The target is a putative RNA-binding protein from Trypanosoma brucei.

Target sequence: GSHMRVQVSGLSDETTWHTLKDHLRQAGEVTFCKVFSGGRAVVEFVTPEDAARAITELQASELEGATLFLR

Starting antibody Fv, numbered sequentially along each chain: VH: EVQLEESGPELVRPGTSVKISCKASGYTFTDYVLGWVKQRPGHGFEWIGDIFPDDGQSTNNEKFRGKAILTADTSSSTAYMQLSSLTSEDSAVYFCARIHNEYLGFEYWGQGTSVTVSS VL: DIVLTQAAFSNPVTLGASASISCRSSKSLVISSGGNALYWYLQKPGQSPQLLIYQASNRDSGAPDRFSGSGSGTDFTLRISRVEAEDVGVYYCAQAYTPKHTFGGGTKLEIK

Here is the predicted structure of the unmutated complex.
């Protein structure tokens, strides 16, 4: 559902789905992770609570030299 | 049952454009990424790009930037690929395929669309 | 780009014998969970590809149990026990380690 999906931007060209998934596990278990063009990704958590935690706690976090933006 | 039905064969002239369709059924169209793959005799498979119908985000192989444009129509559960400025190098079979959400392999494939570019 | 290298032809095999097909990657395909982002597809004559093996060693539910995958890092093998006439086709390895998917050149299975 949409409440469990988080949109990510600002990814480095080095970032892959598995490195991003590993980073986002800090907020909860990830069931879907796909990286797209332009440093963007879509990620889905098991619960809406974990998705909300990702947006608040991992906002502006660093991954592979880049600052992430979550919404 | 999951099915991907592609549009029929195309015989086209150089310099024109063609639009290939991939109609999905048997699953929720907006829940899965669709990929497009090119197969030419003797060249194997080349990945063209992916599209997520839910929001229209895509990933394109740099080689096909400007050549292939991926779109999706959620009301008809149909993905499209438009190839422009066709040359003989574009003569190939084009497949759409559904990407598995967890392991990202190409799980279900369309039957393929043959494009022949000739003068 | 991650380059996947396959021989164009397998050694010819008799019906009922075992066959092995190799794939070598230019870069390690080990993902952070410890698995490998390598996949095996079969394209039978005149047909669309079908997924046989995902993440190097997991058999797709649609694949016969005589197919198995092994290997890790850069070297991978598809093994076919008790080869049948219907196994004729071209076998491709592919990777999803990066967002840009790439395929091996394909190995044609020959039965003598």
């Amino acid at each position: 559902g949409s409440h469990m999906r988080v949109q990510v931007s600002g990814l480095s060209d080095e970032t892959t789905w598995h490195t991003l998934k590993d980073h986002l596990r800090q907020a909860g278990e990830v069931t879907f992770c796909k990286v797209f063009s332009g440093g963007r990704a879509v990620v889905e958590f098991v619960t809406p609570e974990d998705a909300a935690r990702a947006i608040t706690e991992l906002q502006a976090s660093e991954l592979e030299g880049a600052t992430l933006f979550l919404r | 049952e999951v099915q991907l039905e592609e549009s029929g064969p195309e015989l086209v002239r150089p310099g024109t454009s063609v639009k290939i369709s991939c109609k999905a059924s048997g699953y929720t169209f907006t829940d899965y990424v669709l990929g497009w793959v090119k197969q030419r005799p003797g060249h194997g498979f080349e990945w063209i790009g992916d599209i997520f119908p839910d929001d229209g985000q895509s990933t394109n192989n740099e080689k096909f930037r400007g050549k292939a444009i991926l779109t999706a129509d959620t009301s008809s559960s149909t993905a499209y690929m438009q190839l422009s400025s066709l040359t003989s190098e574009d003569s190939a079979v084009y497949f759409c395929a559904r990407i598995h959400n967890e392991y990202l392999g190409f799980e279900y494939w369309g039957q393929g669309t043959s494009v022949t570019v000739s003068s | 780009d991650i380059v996947l290298t396959q021989a164009a032809f397998s050694n010819p095999v008799t019906l009922g014998a075992s066959a092995s097909i190799s794939c070598r990657s230019s870069k390690s395909l080990v993902i952070s969970s410890g698995g490998n982002a390598l996949y095996w597809y079969l394209q039978k004559p005149g047909q669309s590809p079908q997924l046989l093996i995902y993440q190097a060693s997991n058999r797709d539910s649609g694949a016969p149990d005589r197919f198995s995958g092994s290997g890790s890092g850069t070297d991978f093998t598809l093994r076919i026990s008790r080869v049948e006439a219907e196994d004729v086709g071209v076998y491709y390895c592919a990777q999803a380690y990066t967002p840009k998917h790439t395929f091996g050149g394909g190995t044609k299975l020959e039965i003598k």

All structures and binding effects described here are predicted by computation rather than measured in a laboratory.

The first mutant combines heavy-chain S58T with light-chain Y97S and is predicted to roughly match the baseline, the best design so far. In CDR-H2, threonine keeps serine's backbone hydrogen bonds to target S37. In CDR-L3, serine loses tyrosine's packing against target H18 but keeps the backbone bond to it. Elsewhere, light-chain S32 gains a bond to target H18, while heavy-chain D55 loses one to target Q7. The substitutions are probably tolerated because both positions keep their hydrogen bonds. The starting design remains the baseline.

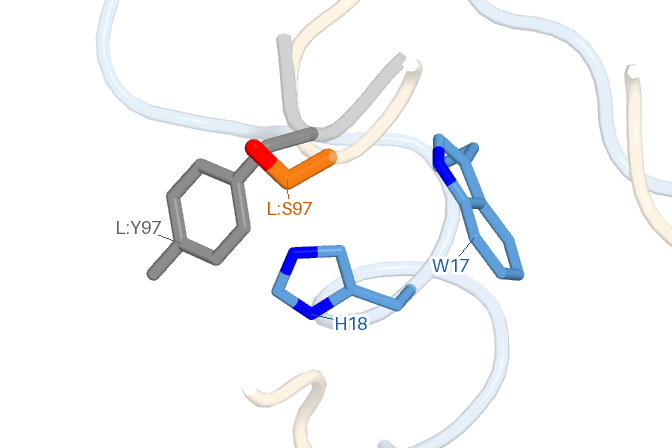
Light-chain Y97S beside target W17 and H18, with the old side chain gray, the new one orange and target residues blue. These views use one predicted model apiece and draw its polar contacts as dashes; a bond that most other predictions lack is treated as absent in the text.

The heavy-chain D50S and D55Y mutant looks, in the model, like a large step backward. In the baseline, these CDR-H2 aspartates form a salt bridge with target K34 and a hydrogen bond with target Q7, respectively. Serine cannot supply the charge, and tyrosine adds considerable bulk. Either could be costly, but the mutant cannot be placed reliably on the target, so its contacts are unknown.

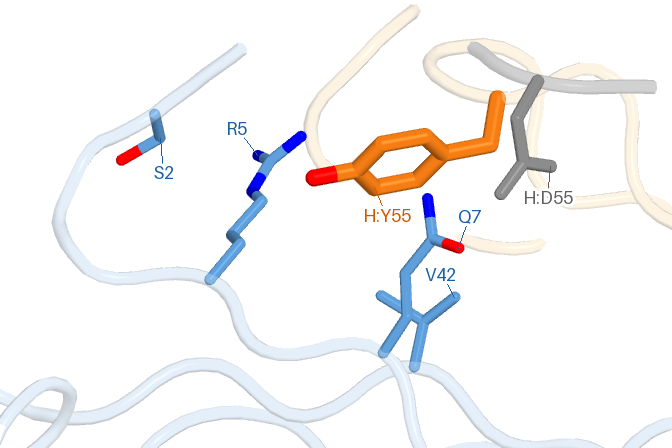
Heavy-chain D55Y with target S2, R5, Q7 and V42.

With heavy-chain E102Q and light-chain A96I, predicted binding is impaired. The CDR-H3 glutamate only grazes target W17, whereas the CDR-L3 alanine hydrogen-bonds to it through the backbone. A branched isoleucine might crowd that bond, although no dependable structure emerges to support this idea.

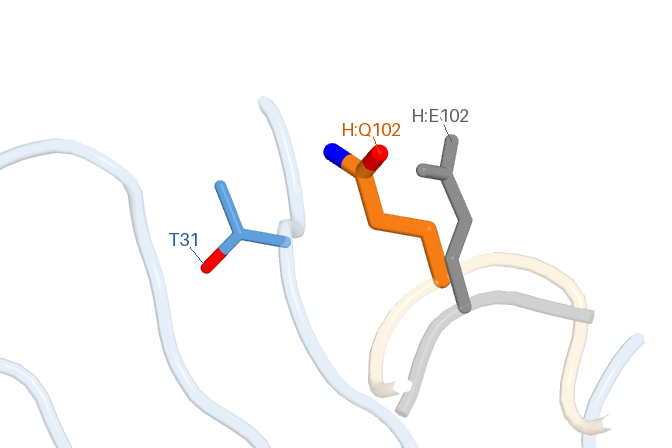
Heavy-chain E102Q with target T31.

According to the model, heavy-chain F52I with D55S probably lowers affinity sharply. The original phenylalanine lies against target F32, F36 and V42, a hydrophobic patch well suited to a broad ring. Isoleucine may cover it less well, while serine may fall short of target Q7. The new binding geometry is uncertain, and the two effects cannot be separated.

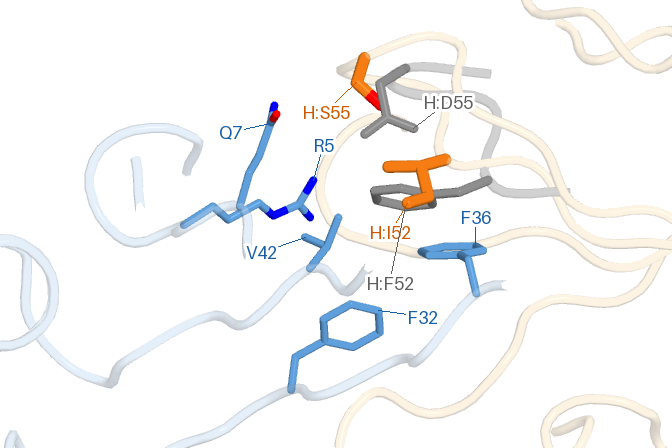
Heavy-chain F52I and D55S with target R5, Q7, F32, F36 and V42.

The binder with heavy-chain D50S and N101M is expected to bind far less tightly than the baseline. It gives up the charge facing target K34 and replaces the CDR-H3 asparagine resting on target F32, and no trustworthy complex results. Both mutants containing D50S fare very poorly, which suggests that the salt bridge matters, although neither tests it alone.

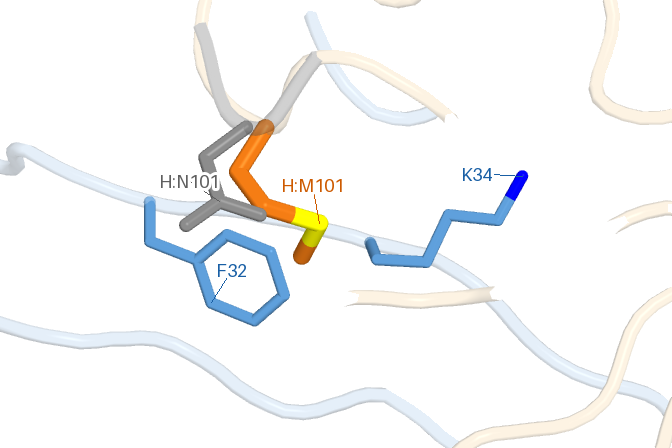
Heavy-chain N101M, overlaid on the baseline's pose, with target F32 and K34.

Heavy-chain T30S with light-chain Y97N is predicted to stand about level with the baseline. In CDR-H1, threonine and serine alike make only glancing contact with target R5. In CDR-L3, asparagine trades tyrosine's packing and backbone bond to target H18 for a side-chain hydrogen bond to the same residue. As with serine, the ring appears dispensable while a polar link remains. Neither substitution is kept.

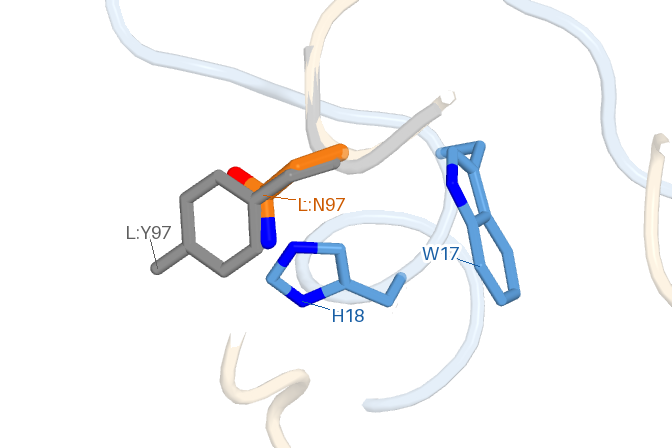
Light-chain Y97N with target W17 and H18.

Pairing heavy-chain N101G with light-chain H101D looks like a step backward in the model. Glycine removes the side chain that meets target F32 and may loosen CDR-H3. The CDR-L3 histidine only brushes target K34, so aspartate might seem an attractive partner for that lysine, but the structure is too uncertain to show whether they pair.

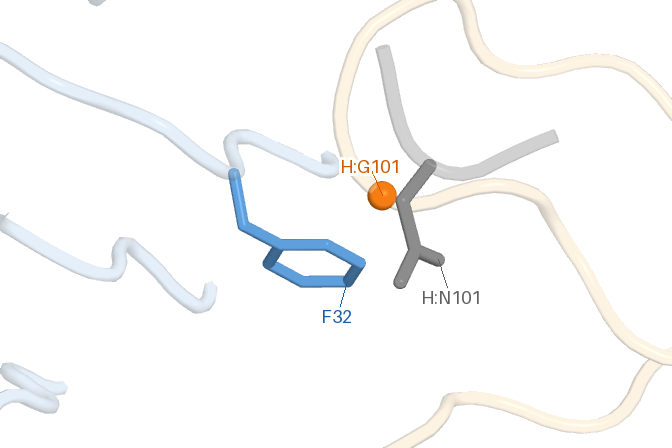
Heavy-chain N101G with target F32.

For the heavy-chain D31E and N101D mutant, computed binding is weaker. Heavy-chain D31, in CDR-H1, forms a salt bridge with target R5, and glutamate preserves the charge but carries it one carbon farther out. Aspartate at heavy-chain 101 preserves asparagine's shape but would put a charge against nonpolar target F32. Either mismatch could matter, although the new contacts are unresolved.

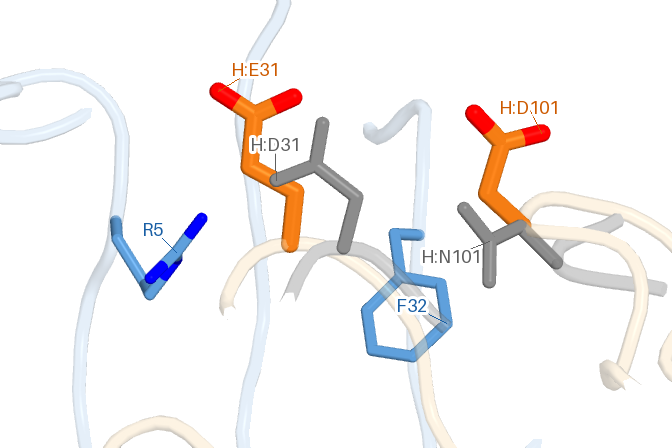
Heavy-chain D31E and N101D with target R5 and F32.

Per the model, heavy-chain D54P with N101G probably lowers affinity. The CDR-H2 aspartate supplies a second salt bridge to target R5, and proline both removes that charge and constrains the backbone. Glycine again strips away the side chain facing target F32. Without a reliable complex, the loss cannot be assigned to either.

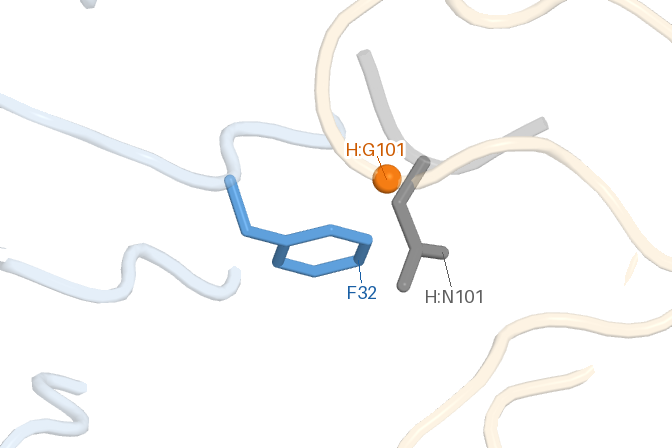
Heavy-chain N101G beside target F32.

The binder with heavy-chain D55N and light-chain I31L is expected to bind about as tightly as the baseline. Asparagine gives up the bond to target Q7 and merely skims target V42, while leucine in CDR-L1 rests against target W17 and H18 as isoleucine does. Neighboring light-chain S32 gains a hydrogen bond to target D22 but loses its packing there and its bond to the target H18 backbone. The bond to target Q7 thus appears expendable, hinting that D50S and F52I weigh more than their heavy-chain 55 partners in the earlier losses. The baseline is unchanged.

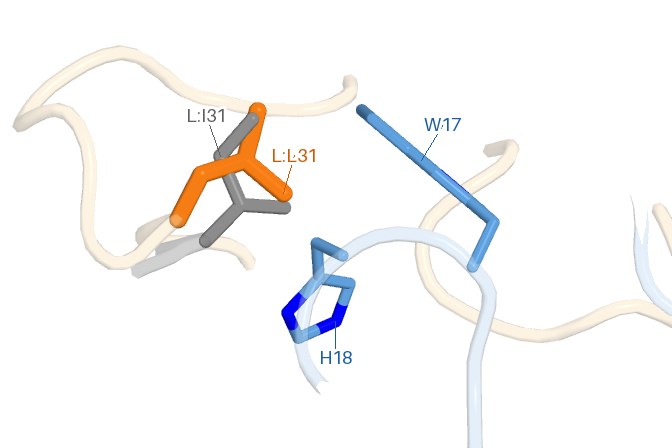
Light-chain I31L with target W17 and H18.

Heavy-chain D31Y with E102I is predicted to underperform the baseline. Tyrosine cannot reproduce the salt bridge to target R5, and isoleucine replaces a glutamate that scarcely reaches target W17. The lost bridge seems the likelier cause, but the mutant's placement is too doubtful to confirm it.

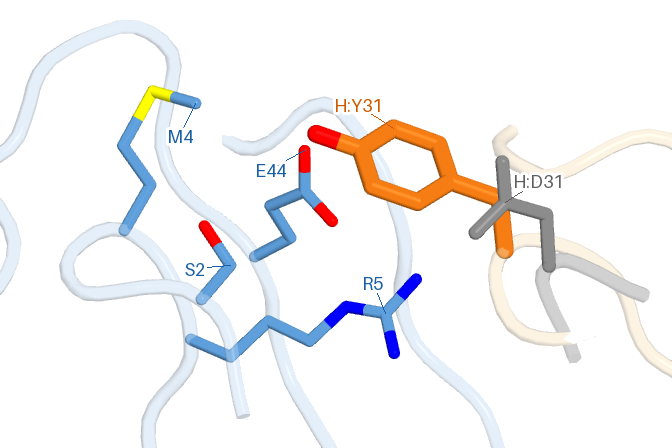
Heavy-chain D31Y with target S2, M4, R5 and E44.

The heavy-chain Q57S and light-chain I31T mutant looks like a wash in the prediction. Serine in CDR-H2 still lies against target F36, and threonine still meets target W17 and H18, although light-chain S32 loses its packing with target D22. Smaller polar residues apparently preserve enough contact at both sites. Neither is carried forward.

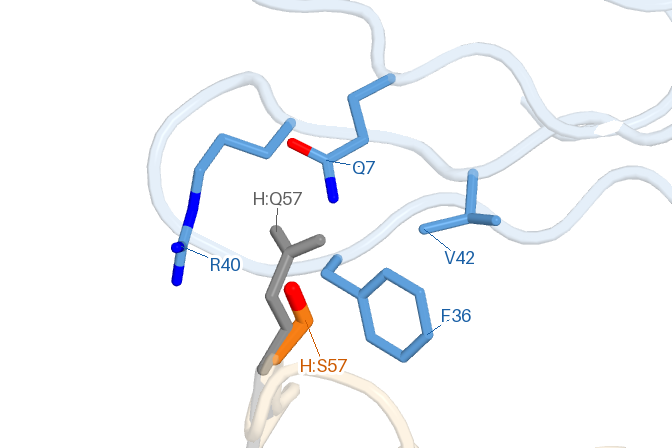
Heavy-chain Q57S with target Q7, F36, R40 and V42.

With heavy-chain S58T and light-chain P99D, predicted binding is greatly improved. The CDR-L3 proline simply rests on target V35. Aspartate forms a salt bridge with target K34, hydrogen-bonds to the backbones of target W17 and V35, and packs against all three, while its own backbone bonds to K34. Light-chain T98 now meets target T16, light-chain S32 gains a backbone bond to target H18, and heavy-chain D55 releases target Q7.

Heavy-chain T58 keeps the same bonds to target S37 as serine, and the earlier mutant containing it shows no gain. Light-chain D99 is therefore the likelier source, plausibly because its short acidic side chain suits both the lysine and the nearby backbone, although it is never tested alone. Both substitutions enter the new baseline.

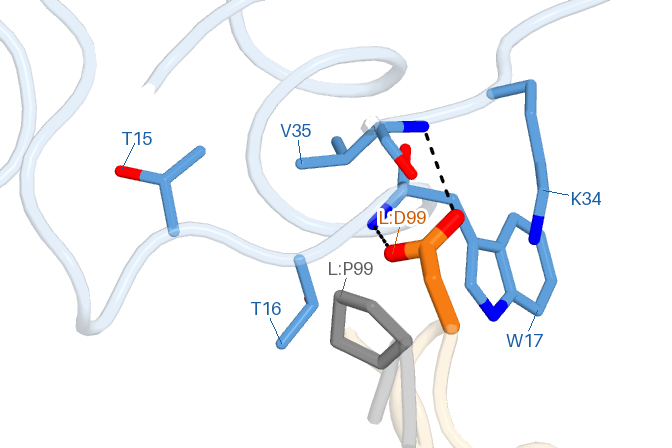
Light-chain P99D with target T15, T16, W17, K34 and V35.

In the model, heavy-chain D50H with D54V probably lowers affinity. Histidine loses the salt bridge and packing with target K34 and only grazes target F36. Valine loses the bridge to target R5 and hardly reaches it. The bridge from heavy-chain D31 to target R5 also disappears, as does the backbone bond from light-chain D99 to target K34. The light-chain aspartate apparently cannot compensate for losing both heavy-chain acids.

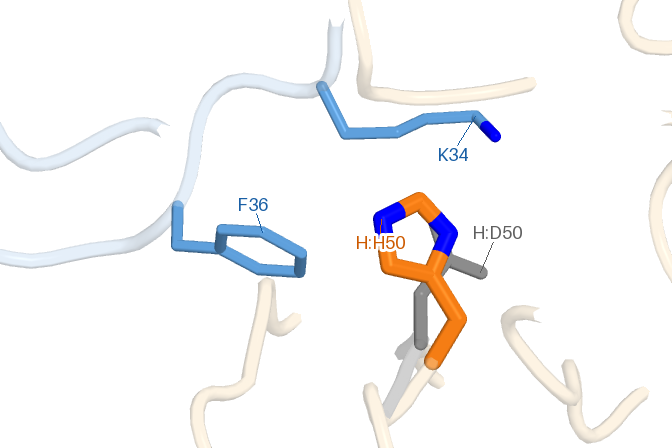
Heavy-chain D50H with target K34 and F36.

The binder with heavy-chain Q57M and T59Y is expected to bind less tightly than the baseline. In the current baseline, the glutamine hydrogen-bonds to target Q7 and R40 and lies against target F36 and R40, and methionine keeps only the packing. Farther along CDR-H2, tyrosine exchanges threonine's bond to the target V35 backbone for contact with target F36 and S37. Heavy-chain L104 gains contact with target K34, but light-chain D99 loses its backbone bond there. The added packing seemingly fails to repay the lost hydrogen bonds.

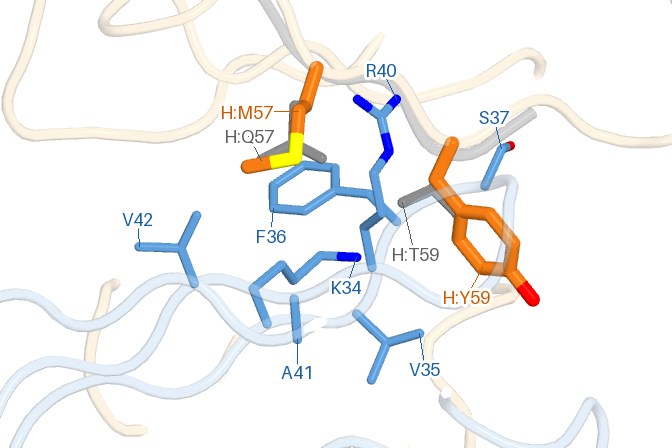
Heavy-chain Q57M and T59Y with target K34, V35, F36, S37 and R40.

Heavy-chain Q57L with light-chain S32T is predicted to outperform the baseline. Leucine, like methionine, keeps the packing against target F36 and R40 without glutamine's hydrogen bonds. Those bonds thus seem dispensable, which casts suspicion on heavy-chain T59Y in the preceding mutant. In CDR-L1, threonine retains serine's bonds to target H18 and adds packing against target H18, T19 and D22. Its extra methyl group may fill space along this helix, although leucine's fit could also contribute. Both substitutions are kept.

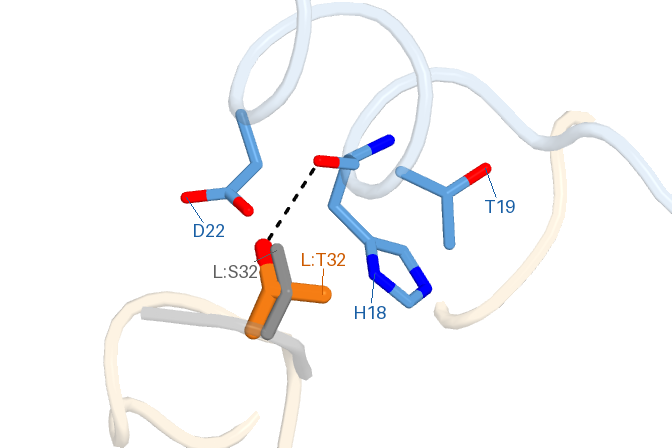
Light-chain S32T with target H18, T19 and D22.

The best design carries heavy-chain Q57L and S58T with light-chain S32T and P99D. It is predicted to bind far better than the starting antibody, and its interface is modelled with confidence.

Final sequence: VH: EVQLEESGPELVRPGTSVKISCKASGYTFTDYVLGWVKQRPGHGFEWIGDIFPDDGLTTNNEKFRGKAILTADTSSSTAYMQLSSLTSEDSAVYFCARIHNEYLGFEYWGQGTSVTVSS VL: DIVLTQAAFSNPVTLGASASISCRSSKSLVITSGGNALYWYLQKPGQSPQLLIYQASNRDSGAPDRFSGSGSGTDFTLRISRVEAEDVGVYYCAQAYTDKHTFGGGTKLEIK

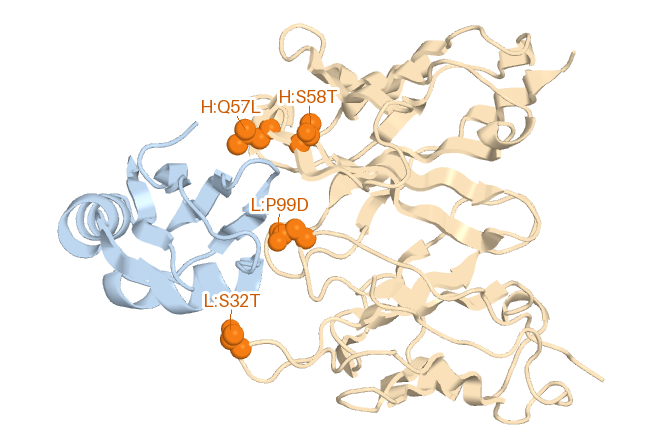
The final complex, with the target pale blue, the binder pale orange and the side chains that differ from the start shown as orange spheres.

The predictions favor a binder that meets this target's basic residues with short acidic side chains: aspartates at heavy-chain 50 and light-chain 99 for target K34, and at heavy-chain 31 and 54 for target R5. The target's hydrophobic strand surface appears to suit an aromatic ring at heavy-chain 52, flanked by leucine at heavy-chain 57 and asparagine at heavy-chain 101. Threonines serve well at heavy-chain 58 and 59, which bond to the backbone of target S37 and V35, and at light-chain 32, against the target helix. Heavy-chain 30 and light-chain 31 and 97 tolerate the replacements tried.

The predictions argue against removing those acids, replacing the heavy-chain F52 ring, altering heavy-chain N101, or adding bulk at heavy-chain 59 or light-chain 96. Because every mutant carries two substitutions, each of these preferences remains an inference.